# Nanobody design against an actinomycete winged helix protein

The target is a winged helix DNA-binding domain-containing protein from Actinomycetes, possibly a single domain of it.

Target sequence: MARRMLCGMRHLKDDELVPALSAELGEELRAAAYARVDTVLGPARMLSPLGNYLIARPAARAAAHRITERTDVPLDAAMILGVTADALHVWRADPMLNRVGEHVGQVALDRITDLTVTPGRSWQQVTIVLVGGEKIEIEGRGAAHLLAAAYRESRAG

Starting nanobody, numbered sequentially: QVQLQESGGGLVQAGGSLRLSCTVSGRTFSIYVMGWFRQAAGKGREFVAAMRWFRGKTYHTDSVKGRFTISKDSAKNTMYLQMNSLKPEDTAVYYCAHRGPSRRSWDPESFKNWGQGTQVTVSS

Folding the sequences together gives this model.
């Protein structure tokens, strides 16, 4: 039986995210990227981003939970971020396996005062500044730099 | 985790009006679609109306179009169902529920959390 659930674990490459998840939402995503909570918040980082991801998964889940409780912004330890005309959407995901799970939630762009992406070789720093000044710092890959452009385009409209 | 609570049901004469409320609490960022369903005695739950929570687009089953209007007050995290020109066949327990993104399912099975229901009785 063909399953219509887009919230099950699906294998999606980075360039498949926008078309597939736009279809699930029933509206256009202007950008989408795999993202994760960085568990190394101090000066030390492991040499391998994959090794850090695998070893620090429980800490990343705890950090994502604390940020979600503090800000009411729906984060997961590993996720997809997607920007529509008026919201930032979040899906559960596994960036290592290129798998996308269920939609976690969304936050209105009018709760966000800035969204920036600092370039990097593979994982890029994503900074989200909320109304009230609080910052959320996470990492994105692939087309994550387009999230900032999409945010600006959506706020100009 | 989302909690839903219906209110506003009651007894009304045919042709009358009622407004149902569904108050939402908990992790409200997870709400994508909110819906109203109803269950008449001895029958299954049937779709009445729904809305895209964030964008406001609404949907109604054919039998209530023009008579029922779904709306929300985002500041109060409350969804409403304004029911006008009520008929005896509208008598049912009314439930609110929510679900995540899906292209096209109004089946009760696709909805995640449900309220406890509120009785609407329309006398002839």
């Amino acid at each position: 039986m063909a399953r219509r659930m887009l919230c099950g674990m699906r294998h999606l490459k980075d360039d498949e995210l926008v078309p597939a998840l736009s279809a699930e939402l029933g509206e256009e995503l202007r950008a989408a990227a795999y993202a994760r909570v960085d568990t190394v918040l101090g000066p030390a980082r492991m040499l391998s981003p994959l090794g850090n991801y695998l070893i620090a998964r429980p800490a990343a889940r705890a950090a994502a939970h604390r940020i979600t409780e503090r800000t009411d912004v729906p984060l997961d330890a590993a996720m997809i971020l997607g920007v529509t005309a008026d919201a930032l959407h979040v899906w559960r995901a596994d960036p290592m396996l290129n798998r996308v799970g269920e939609h976690v939630g969304q936050v209105a762009l009018d709760r966000i005062t800035d969204l920036t992406v600092t370039p990097g070789r593979s994982w890029q720093q994503v900074t989200i500044v909320l109304v009230g000044g609080e910052k959320i710092e996470i990492e994105g890959r692939g087309a994550a730099h387009l999230l900032a452009a999409a945010y600006r385009e959506s706020r100009a409209g | 985790q989302v909690q839903l609570q219906e209110s506003g049901g009651g007894l009304v004469q045919a042709g009358g009006s009622l407004r149902l409320s569904c108050t939402v609490s908990g992790r409200t960022f997870s709400i994508y679609v909110m819906g109203w369903f109803r269950q008449a005695a001895g029958k299954g739950r049937e779709f009445v109306a729904a809305m895209r929570w964030f964008r406001g687009k609404t949907y109604h089953t054919d039998s209530v179009k023009g008579r029922f209007t779904i709306s929300k007050d985002s500041a109060k995290n409350t969804m409403y169902l304004q029911m006008n020109s009520l008929k005896p066949e509208d008598t049912a327990v009314y439930y609110c529920a929510h679900r995540g993104p899906s292209r096209r399912s109004w089946d009760p099975e696709s909805f995640k959390n449900w309220g406890q229901g509120t009785q609407v009785t329309v006398s002839s």

All structures are computed, and calculation rather than measurement decides whether a change strengthens, weakens or maintains binding.

## CDR2 and the binder's arginines

The first step, R27→Q/F54→Y, is expected to give a much weaker binder than the starting design. Binder R27 in CDR1 forms a salt bridge with target E69, which neutral glutamine cannot keep. F54 in CDR2 rests on target A87 and A108, where a hydroxyl may fit poorly. The variant has no reliable pose, and either change could be responsible.

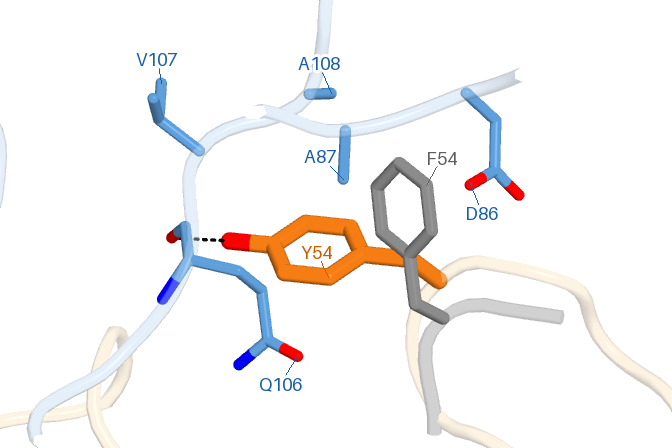
F54→Y beside target D86, A87, Q106, V107 and A108, with the old side chain gray, the new one orange and the target's residues blue. Each close-up shows one of several predicted models, with close polar atoms joined by dashes; some don't hold up in repeat predictions, and the text doesn't count them.

With F54→I alone, the nanobody is expected to be a much stronger binder. Isoleucine keeps the contacts with target A87 and A108 and adds D86, Q106 and V107, although a hydrogen bond from binder F29 to Q106 is lost. A compact, branched side chain probably sits closer against these strands than a flat ring does. This variant becomes the working design.

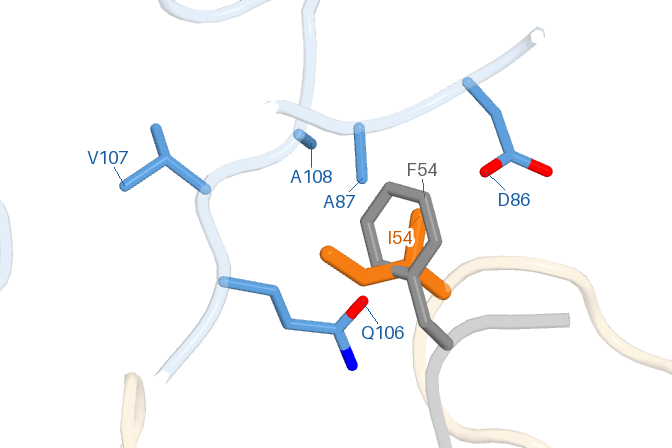
F54→I with target D86, A87, Q106, V107 and A108.

A much weaker binder is expected from R27→V/R52→M, which yields no dependable model of the complex. In the working design, binder R27 only grazes target E69, whereas R52 in CDR2 forms a salt bridge with target E27. Losing that charge pair is a plausible cause, but the two changes are not separated.

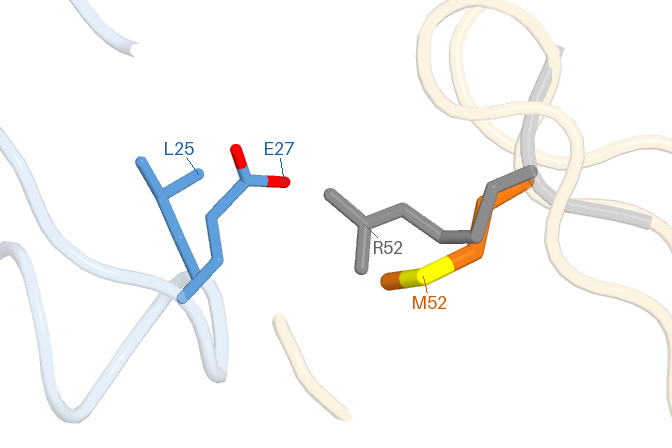
R52→M near target L25 and E27, with the variant superimposed on the earlier design's pose.

## CDR1 and the nonpolar contacts

The next step, Y32→S, is expected to produce a much weaker binder. Binder Y32 in CDR1 lies against target L25 and H89 and donates a hydrogen bond to the L25 backbone. No convincing pose emerges with serine, which is probably too small and polar to cover the leucine.

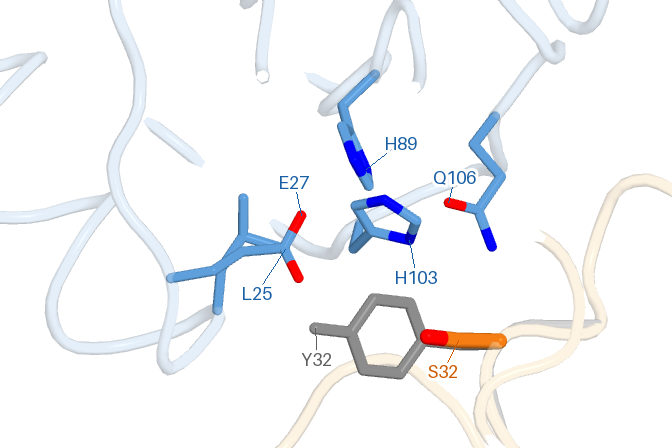
Y32→S with target L25, E27, H89, H103 and Q106.

The Y32→L/I54→D variant is expected to be a much weaker binder, and its placement is uncertain. Leucine stays nonpolar but gives up the tyrosine's hydroxyl. Aspartate puts a negative charge on a largely nonpolar patch beside target D86, so repulsion and the cost of shedding water could both contribute. The result cannot be assigned to either change alone.

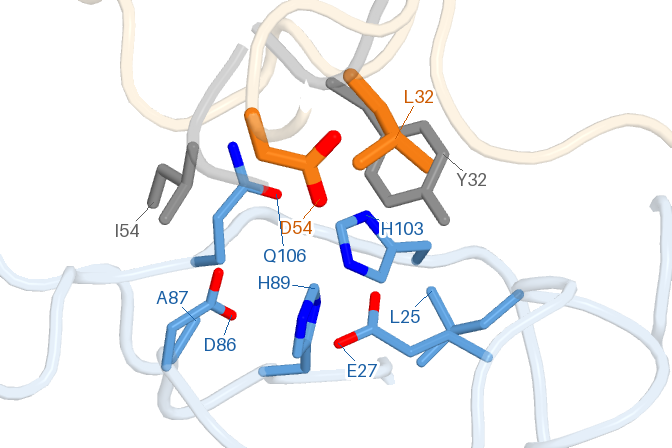
Y32→L and I54→D with target L25, E27, D86, A87, H89, H103 and Q106.

Combining T28→D/I54→L is expected to make a much weaker binder, without a well-defined pose. Binder T28 only brushes target D72, but aspartate there would bring like charges together. Leucine branches farther from the backbone than isoleucine and may match the surface around target A87 and A108 less well. Either explanation could hold.

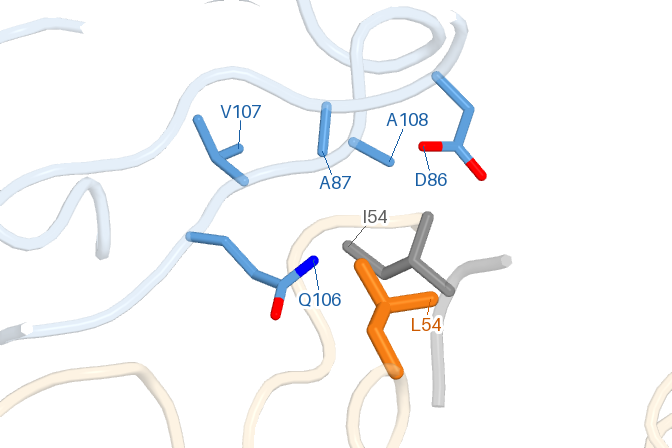
I54→L with target D86, A87, Q106, V107 and A108.

For F29→R/Y32→N, the expectation is a much weaker binder that cannot be placed reliably. Binder F29 in CDR1 rests on target T68, D72 and P74, and its backbone hydrogen-bonds to that of Q106. Arginine might pair with D72, but it lacks the ring, while asparagine offers little nonpolar surface to target L25.

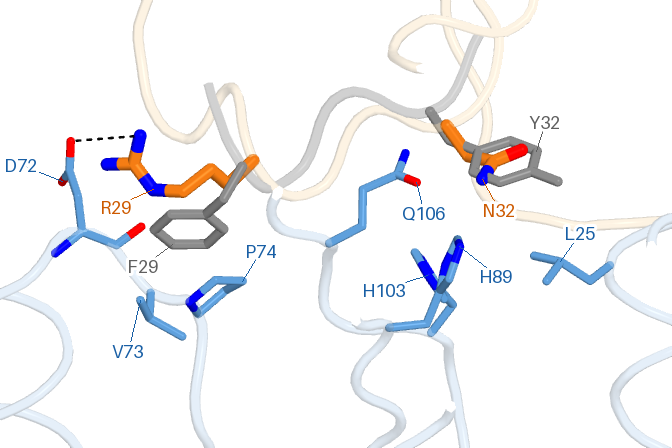
F29→R and Y32→N with target L25, D72, V73, P74, H89, H103 and Q106.

Changing Y32→W is expected to give a much weaker binder. Tryptophan is aromatic and can donate a hydrogen bond, yet no credible pose is found. Its wider rings may not fit the space that tyrosine occupies between target L25 and H89.

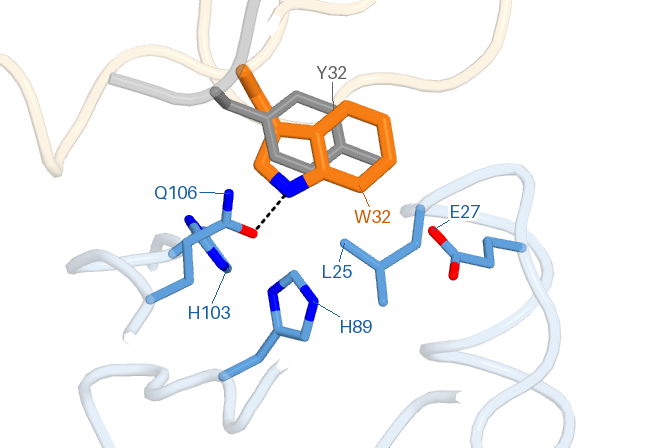
Y32→W with target L25, E27, H89, H103 and Q106.

On its own, Y32→N is expected to be a weaker binder. Asparagine loses both the packing and the hydrogen bond at target L25, and makes only glancing contact with H89 and Q106. The setback is smaller than with F29→R/Y32→N, which suggests that arginine at binder position 29 does harm of its own. The contacts do not explain why asparagine fares better than serine.

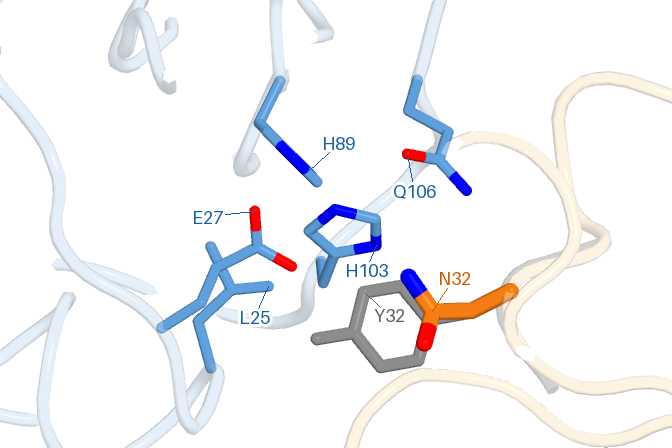
Y32→N with target L25, E27, H89, H103 and Q106.

## CDR2 and the backbone contacts of CDR1

A stronger binder is expected from R55→K/F111→Y. Binder R55 in CDR2 lies against target E27 and forms a salt bridge with it, whereas lysine keeps the charge but only skims E27 and D86. Binder position 111, in CDR3, has no persistent target contact with either ring. The contacts therefore do not account for the gain, and neither change can take sole credit. Both enter the working design.

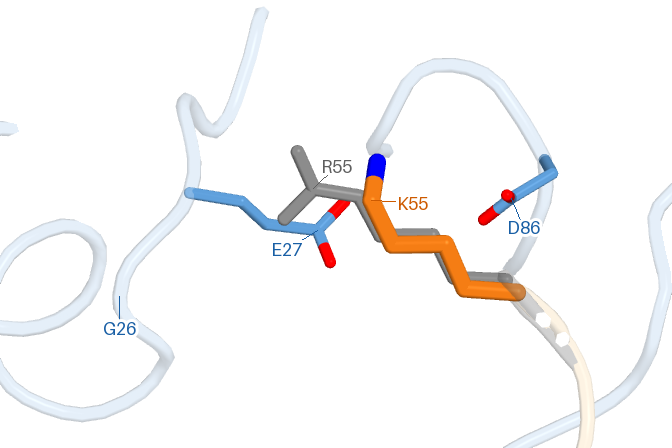
R55→K with target G26, E27 and D86.

With I54→Y, the design is expected to be a much weaker binder. Of the target patch that isoleucine covers, tyrosine retains only Q106, and binder I31 loses its backbone hydrogen bond to that residue. A new salt bridge between binder K55 and target D86 does not compensate. The long, polar-tipped ring appears to fit poorly and to disturb the neighboring CDR1.

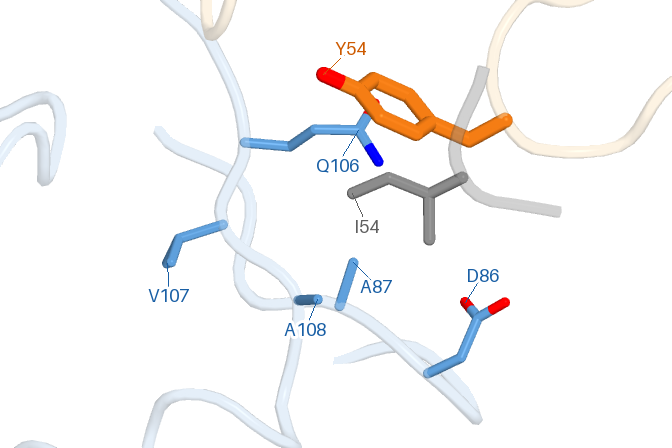
I54→Y with target D86, A87, Q106, V107 and A108.

The step F29→I/I54→F is expected to yield a much weaker binder, with no trustworthy pose. It reverses the earlier favorable change at binder position 54, which probably explains part of the loss. It also removes the ring that lies on target T68, D72 and P74, although that cost is not isolated.

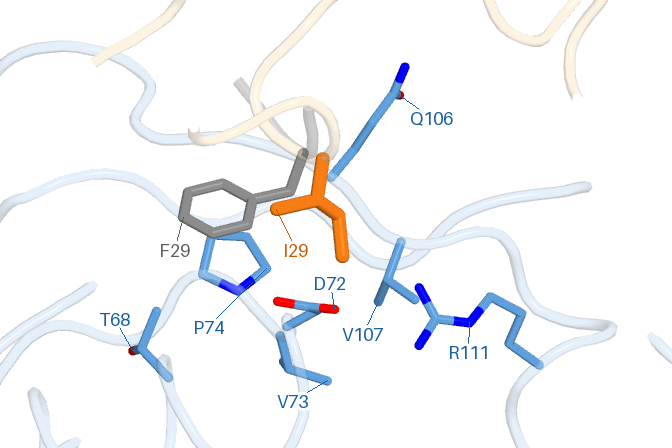
F29→I with target T68, D72, V73, P74, Q106, V107 and R111.

Introducing I31→P/R52→A is expected to leave a much weaker binder, whose position on the target is unresolved. Binder I31 hydrogen-bonds through its backbone to target Q106, and proline both restricts the backbone and lacks an amide hydrogen. Alanine removes the salt bridge from binder R52 to target E27. Either loss might be enough.

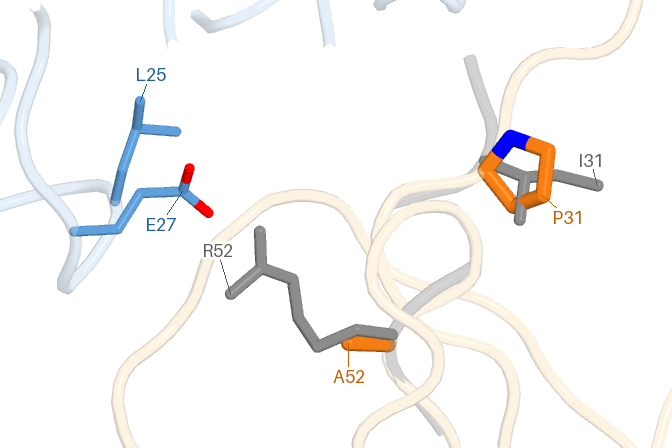
I31→P and R52→A near target L25 and E27, with the variant superimposed on the earlier design's pose.

## CDR1 and CDR3 around target L25

The F29→Y/Y32→L variant is expected to be a stronger binder. Binder Y29 preserves the contacts with target T68, D72 and P74 and the backbone bond to Q106. L32 still rests on target L25, but gives up the H89 contact and the hydrogen bond to the L25 backbone. Binder R52 now bonds to that backbone and also lies against target E27, perhaps using room vacated by the tyrosine.

Neither change is isolated, but leucine is tolerated here, which points toward aspartate as the main problem in Y32→L/I54→D. Both changes join the working design.

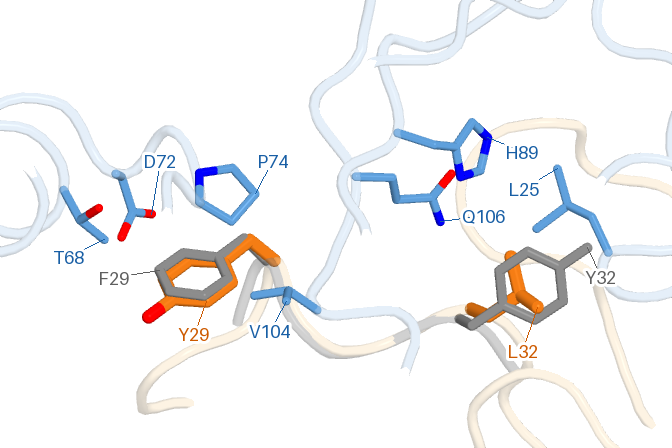
F29→Y and Y32→L with target L25, T68, D72, P74, H89, V104 and Q106.

From K55→T/P101→I, a much weaker binder is expected. Binder K55 rests on target E27 in the working design, whereas threonine contacts D86 and carries no charge to complement either acid. In CDR3, isoleucine keeps the proline's contacts with target E24 and H103 and adds L25, so packing alone does not explain the result. The lost charge or a less rigid loop may be responsible.

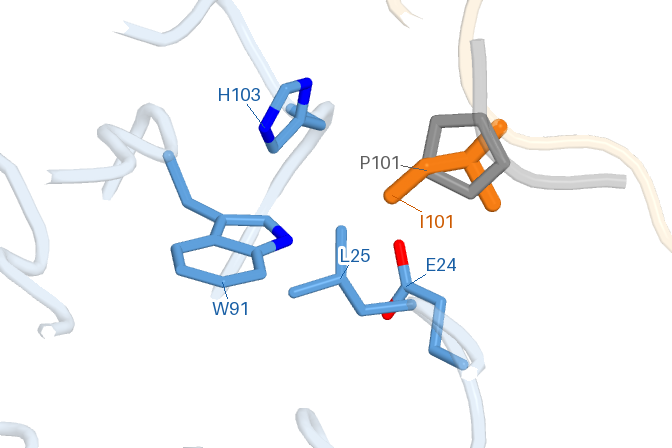
P101→I with target E24, L25, W91 and H103.

## What the target asks of a binder

The best design carries F29→Y/Y32→L/F54→I/R55→K/F111→Y. It has a confidently modelled interface and is expected to be a much stronger binder than the starting nanobody.

Final sequence: QVQLQESGGGLVQAGGSLRLSCTVSGRTYSILVMGWFRQAAGKGREFVAAMRWIKGKTYHTDSVKGRFTISKDSAKNTMYLQMNSLKPEDTAVYYCAHRGPSRRSWDPESYKNWGQGTQVTVSS

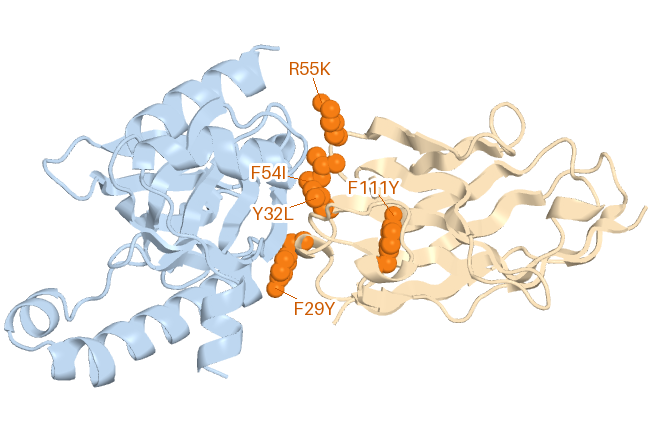
The final complex, with the target pale blue, the binder pale orange and the side chains that differ from the start shown as orange spheres.

The predictions most clearly favor isoleucine at binder position 54, against target A87 and Q106 to A108. In CDR1 they favor an aromatic ring at position 29 over target T68, D72 and P74, with the backbones of positions 29 and 31 free to bond to Q106. Position 32 suits leucine or tyrosine, either of which covers target L25.

With weaker support, because these positions change only in pairs, the predictions favor positive residues facing the target's acids: binder R52 and K55 at E27, and binder R27 at E69. The same caution applies to keeping binder P101 against target E24 and H103.

The predictions argue against serine, asparagine or tryptophan at binder position 32, and against aromatic rings at position 54. Paired changes also cast doubt on proline at position 31, arginine at position 29, and acidic residues placed near target D72 or D86.